# Reshaping a nanobody against a DUF5615 domain-containing protein

The target is a DUF5615 domain-containing protein: MLLTPPQPVSQPRLGFYLDDSLDPAVSAALRGYGVRATRPTEVKLQNQSDATQLLFAHRHQLVFVTAEVTLVKFAGSQKDHGGVVYSPLALPIGRIVRQLLLLYETFQPTELAGKIEILS

The starting nanobody, numbered sequentially along its chain, is: QVQLVESGGGLVQAGGSLRLSCAASGSIFFIGSMGWYRQAPGKERELVAAIYGNGSTKYADSVKGRFTISRDNAKNTVYLQMNSLKPEDTAVYYCNFRAIDLDDDYVSETDYWGKGTPVTVSS

This is the structural model for those sequences.
């Protein structure tokens, strides 16, 4: 599962935008595997609305990751986003990383656009 | 524990080539990256090239186009092909493995380092 096959140079791979509800170690682990991962403070969005951050993730082709149900409900009313992943608050941090890596290995960005995935 | 053994360093004339190898020993289930750092006398250790678990690579600007990192997962070995060598490339080259430990309760990173292999590029 965690072994990566060679990827065609022309195909984009998933990247993630992890909002402040997620432990920073999640983004660090994803980057350690070579996955694009961005946090709000790195792009100066840490004090911006959910709508602004969701738009940023969409424009930069990043799947939005959050533990906040309110953002998930907001995104559910709108299909114009690059994908949202909901991580329930109770999930252990190592499982969050493993499930995001599974999504990375399983899906192309177009398969998640406009969709909401729930980690378990 | 992971042990890293470098080989392939030596003395070479400017314009020449060398290929460094780094073999990792021990039980390794990779989440993480492998790479090469170098340290010239009086300077800080700097990243030269890295290859990540997903196969993507990163290079220092000073070596782009001249150095190529590659990995043989069957042998747990990473290689650095160094072409068009310059005197400024003279340094001790160190293999690195940055392991990511995913536990249910925490995520941690551990760096493993080789002993280094010297490379001298004469003018």

All structures and binding effects here are computed predictions, with no experimental measurements behind them.

## CDR2 and the target loop at G34

Trial 1 makes the mutation N54I in CDR2. Should the binder carry it, its predicted affinity falls sharply. N54 lies against target Y33, G34 and Y104. It hydrogen-bonds to Y104 and to the backbone of G34, and its own backbone pairs with that of Y33. Isoleucine has no amide to make side-chain hydrogen bonds, which may explain why the variant cannot be placed reliably on the target. The starting sequence remains the working design.

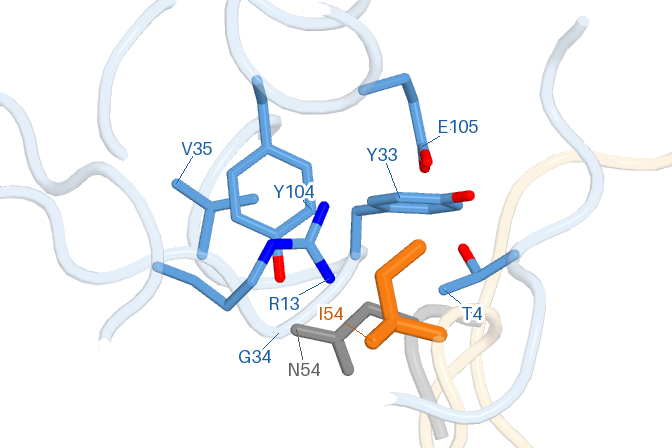
N54I overlaid on the earlier pose near target Y33, G34 and Y104, with the old side chain gray, the new one orange and target residues blue. The close-ups each come from a single predicted structure, whose polar contacts are dashed; some don't hold up in repeat predictions, and the text doesn't count them.

## CDR3 along the target helices

Trial 2 tests I100Q, and the computed call on binding is a loss. Binder I100 rests on A29 and G32 of a target helix, small residues that leave room for a branched hydrocarbon to sit close. Glutamine brings a polar amide that probably suits this surface less well, although the variant's pose is too uncertain to show it. I100 stays.

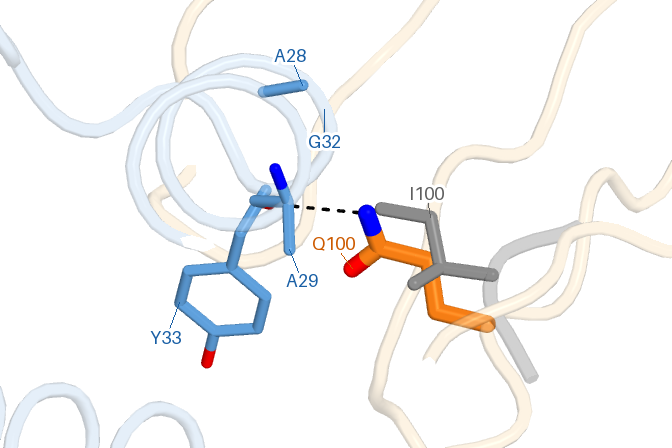
I100Q beside target A28, A29, G32 and Y33.

With L102R, trial 3 gives an interface predicted to be far worse than the working design's. Binder L102 touches target V97, while its backbone hydrogen-bonds to target R98. The variant finds no convincing binding position, plausibly because arginine puts a positive charge beside both a nonpolar valine and another arginine. Leucine is retained.

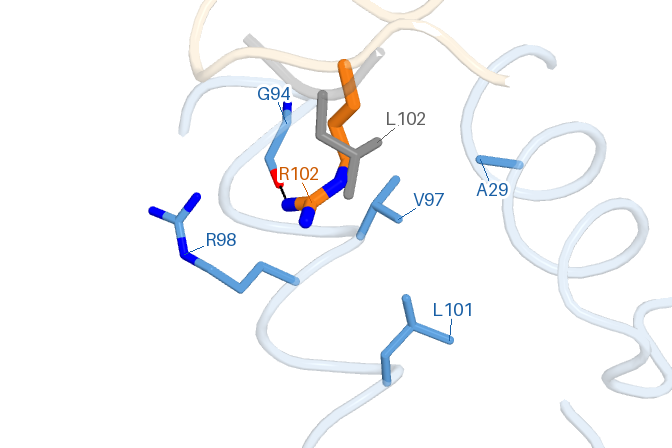
L102R with target V97, R98 and L101.

Trial 4 compares the working design with V107I, and the better predicted binder is the variant. Binder V107 reaches only target I93. Isoleucine keeps that contact and extends to target A25 and A29, so one side chain now spans two helices. Its extra carbon seems to fill nonpolar space that valine leaves open. In CDR2, binder G53 also gains a backbone hydrogen bond with target Y33. V107I joins the working design.

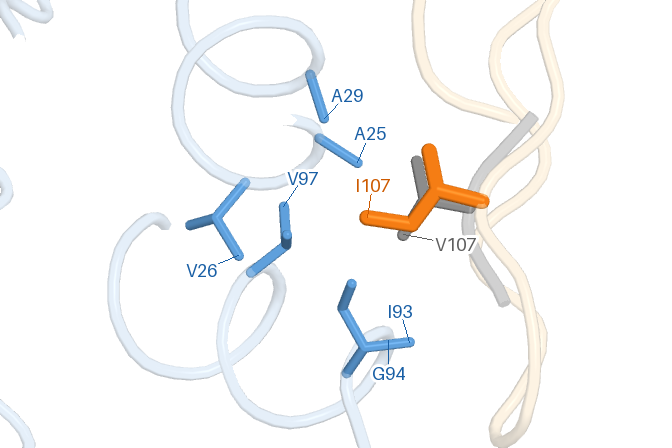
V107I among target A25, A29 and I93.

Trial 5 introduces D104E. If the binder takes this mutation, its affinity is expected to drop. Both acids lie against target P92 and pair with the backbone of I93, but the longer glutamate forms its salt bridge with target R95 instead of R98. Binder L102 gains packing against R98, apparently without making up the difference. The result suggests that it matters which arginine receives the charge. D104 stays.

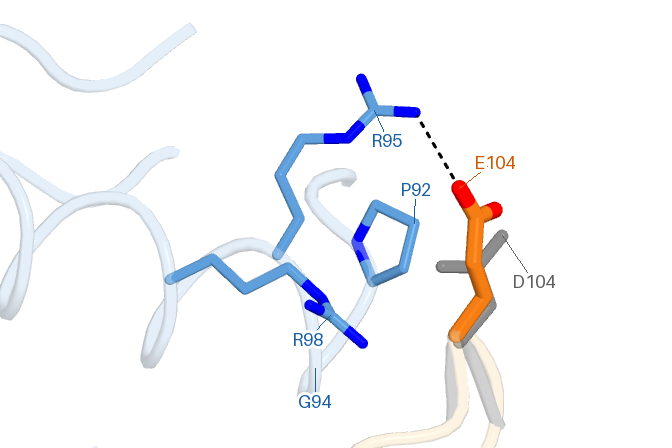
D104E near target P92, R95 and R98.

## CDR1 and CDR3 around target Y33 and R98

Trial 6 combines F30M in CDR1 with I100P in CDR3, and the binding prediction is a large loss. Binder F30 has no consistent contact with the target, whereas I100 covers target A29 and G32. Proline could sacrifice that packing and constrain the loop's backbone, making it the likelier cause. However, there is no dependable pose, and neither mutation is tested alone. Both are discarded.

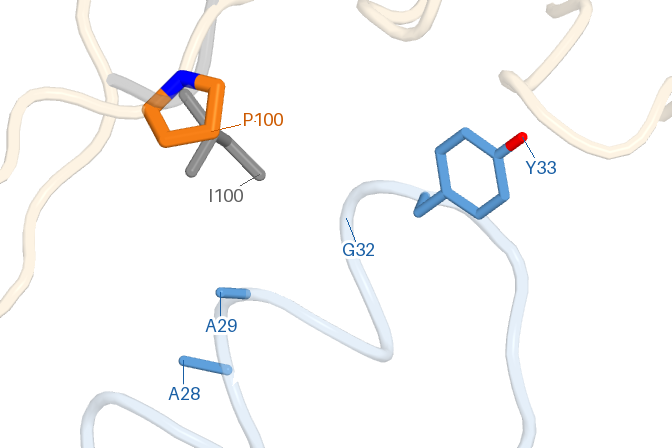
I100P overlaid on the earlier pose beside target A29 and G32.

Trial 7 pairs G32N in the binder's CDR1 with I107V, and the modelled interface is worse than that of the working design. Binder G32 only grazes target G32 and Y33, while I107 links target A25, A29 and I93. Returning to valine undoes the favorable mutation of trial 4 and could account for the decline. The variant's placement is uncertain, and so is the asparagine's effect. Neither mutation is kept.

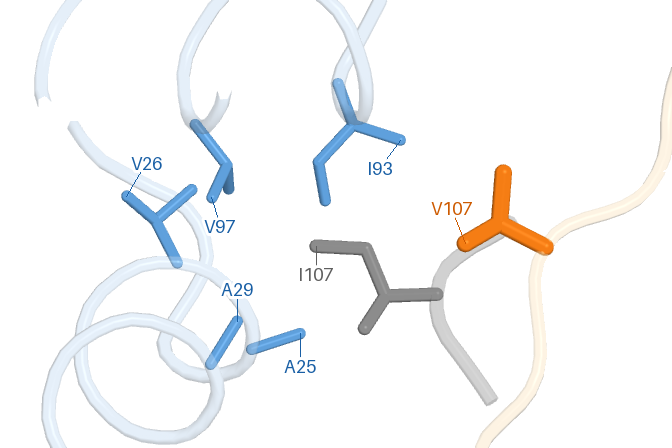
I107V overlaid on the earlier pose near target A25, A29 and I93.

Trial 8 makes F29E and I31L, both in CDR1. Between this variant and the working design, the variant is expected to bind better. Binder F29 leans on target M1 and shares a backbone hydrogen bond with it; E29 instead forms a salt bridge with target R98. Position 31 contacts target Y33 as either isoleucine or leucine.

The contacts of CDR3 shift too: D104 gives up its salt bridge to R98, and L102 loses its backbone hydrogen bond to that arginine while packing against it. Pairing with a charge on a helix may be worth more than holding a potentially mobile chain end, but the two mutations cannot be credited separately. Both enter the working design.

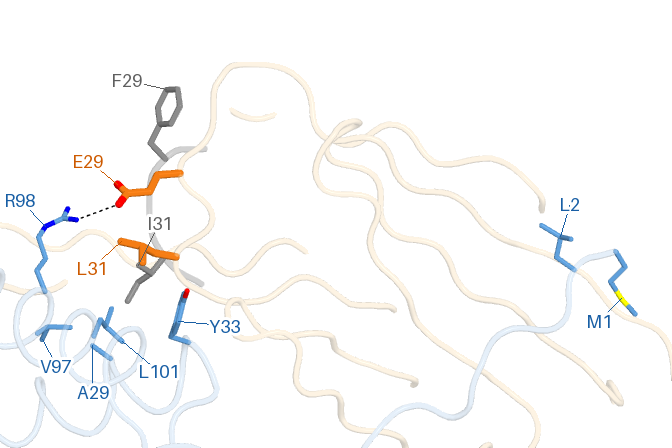
F29E and I31L with target M1, Y33 and R98.

## The middle of CDR3

For D101N in trial 9, the computed verdict is a gain in binding. Neither aspartate nor asparagine makes a lasting contact with the target here, so the contacts do not explain the result. One possibility is that removing a negative charge eases repulsion within a loop that also carries D103, D104 and D105. D101N is carried forward.

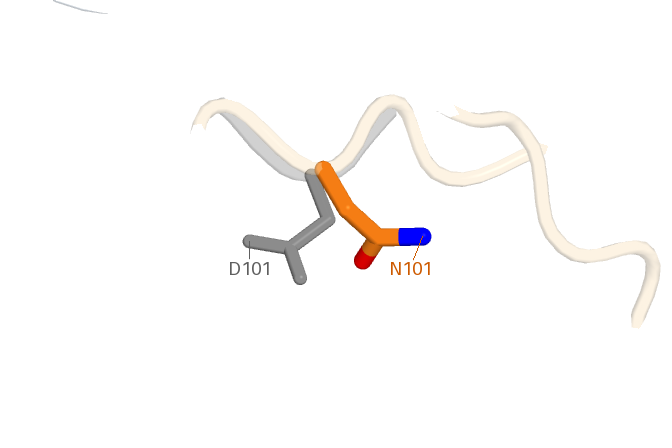
D101N, with no target residue close enough to draw.

Trial 10 tests D103M, whose predicted interface is about as good as the working design's. Both residues hydrogen-bond to target G94, backbone to backbone. That bond needs no particular side chain, which probably explains why an acid can give way to a nonpolar residue with little effect. The working design keeps D103.

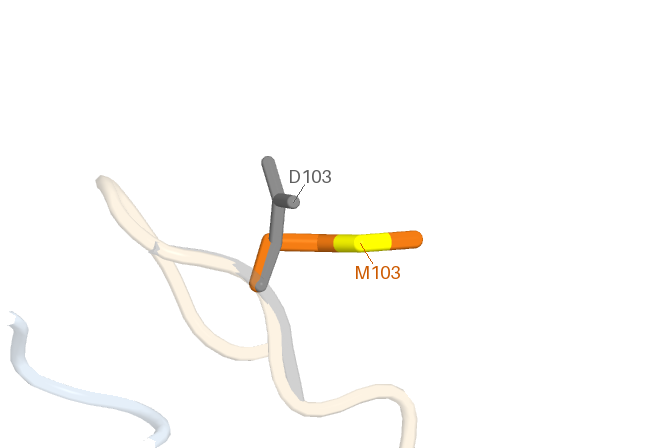
D103M, shown with no target residue in range.

## The binder loops at target G34, V97 and R98

Trial 11 brings together binder G32A in CDR1 and S56P in CDR2. Of the variant and the working design, the working design is by far the better predicted binder. Both original residues touch the target only lightly, G32 at target G32 and Y33, and S56 at target G34. The variant has no trustworthy pose. Replacing a glycine and adding a proline each restrict the backbone, so altered loop shape is a reasonable guess, though either mutation could be responsible. Both are dropped.

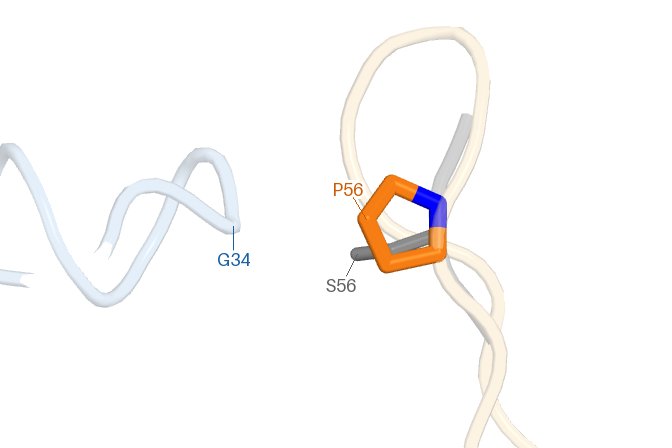
S56P overlaid on the earlier pose beside target G34.

Trial 12 makes L102M and D105E in CDR3. With these in the binder, modelled affinity falls steeply. Locally, little seems amiss: M102 still lies against target V97 and R98 and adds a backbone hydrogen bond to R98, while E105 brushes target I93 as D105 does. Elsewhere, however, binder E29 loses its salt bridge to R98. That loss may contribute, though it cannot be assigned to one mutation. The working design is unchanged.

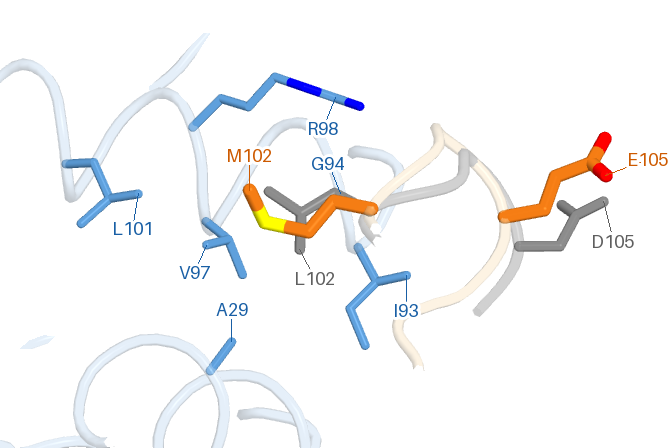
L102M and D105E with target I93, V97 and R98.

Trial 13 tries D103S, and the prediction is essentially no change in binding. Serine preserves the backbone hydrogen bond to target G94. Acidic, nonpolar and small polar residues all fare alike here, strengthening the inference that this position works through its main chain. D103 remains.

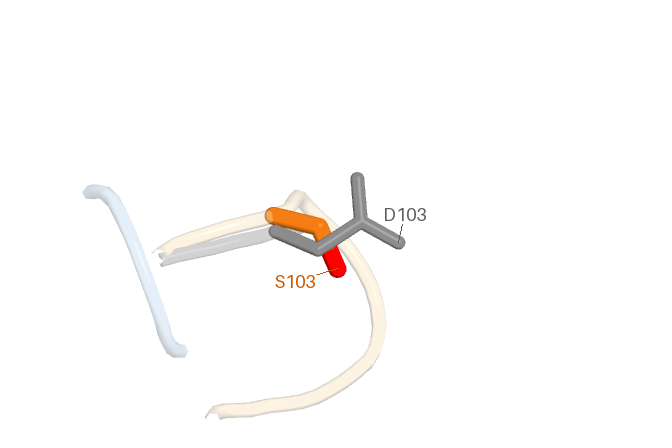
D103S, with no target residue near enough to appear.

Trial 14 joins G53F in CDR2 with L102D in CDR3, and the interface is expected to be much worse than the working design's. Binder G53 pairs with the backbone of target Y33, and L102 nestles against target V97 and R98. A phenyl ring might crowd the first site, and aspartate would strip nonpolar surface from the second. With no reliable pose, this trial cannot separate those effects. Neither mutation is adopted.

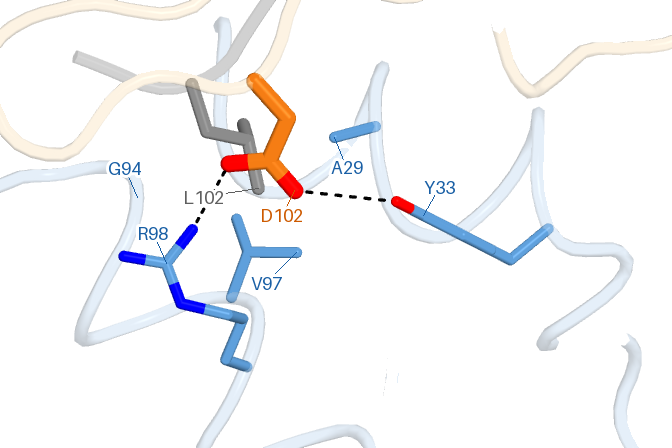
L102D near target A29, Y33, V97 and R98.

Trial 15 sets L102D alone against the working design, and the working design is predicted to bind far better. Leucine's contacts with target V97 and R98 again give way to an unresolved pose. L102D is therefore enough to cause a large predicted loss, and the effect of G53F remains unknown. An acid might look attractive beside R98, but both charges fare badly at position 102, suggesting that nonpolar packing matters more. L102 stays.

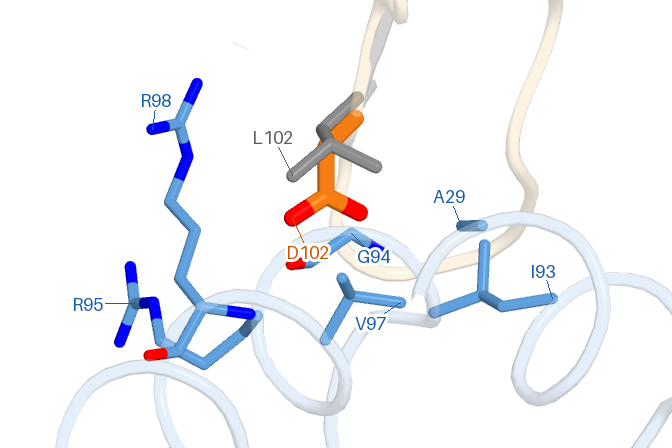
L102D overlaid on the earlier pose near target G94, V97 and R98.

## The interface as a whole

The best design carries F29E, I31L, D101N and V107I. It is predicted to bind far better than the starting nanobody, with moderate confidence in the modelled interface.

Its sequence is: QVQLVESGGGLVQAGGSLRLSCAASGSIEFLGSMGWYRQAPGKERELVAAIYGNGSTKYADSVKGRFTISRDNAKNTVYLQMNSLKPEDTAVYYCNFRAINLDDDYISETDYWGKGTPVTVSS

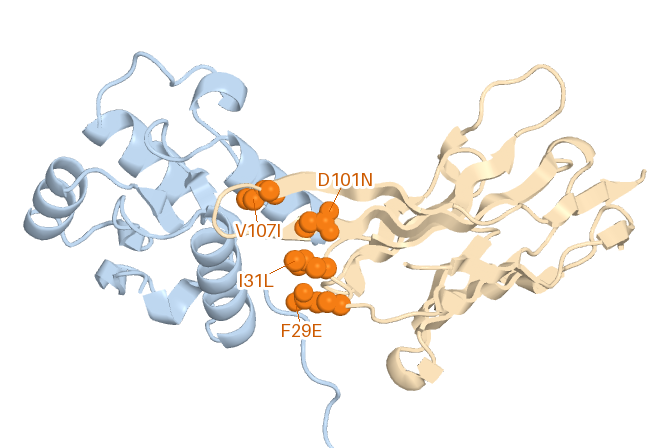
The final complex, with the target pale blue, the binder pale orange and the side chains changed from the start as orange spheres.

The predictions favor a binder that lays aliphatic CDR3 side chains across the target helices: I100 on target A29 and G32, L102 on V97 and R98, and isoleucine rather than valine at 107 to span A25, A29 and I93. Beside this patch, binder L31 and Y52 cover target Y33, G53 pairs with its backbone, and N54 supplies a small amide for hydrogen bonds to target G34 and Y104.

They also favor an acidic partner for target R98, here binder E29. In CDR3, aspartate is preferred to glutamate at 104 and asparagine to aspartate at 101, while 103 tolerates varied side chains. They disfavor a charge at binder position 102, glutamine at 100 and isoleucine at 54. Proline at 56 or 100 and methionine at 102 also warrant caution, although each is tested only alongside another mutation.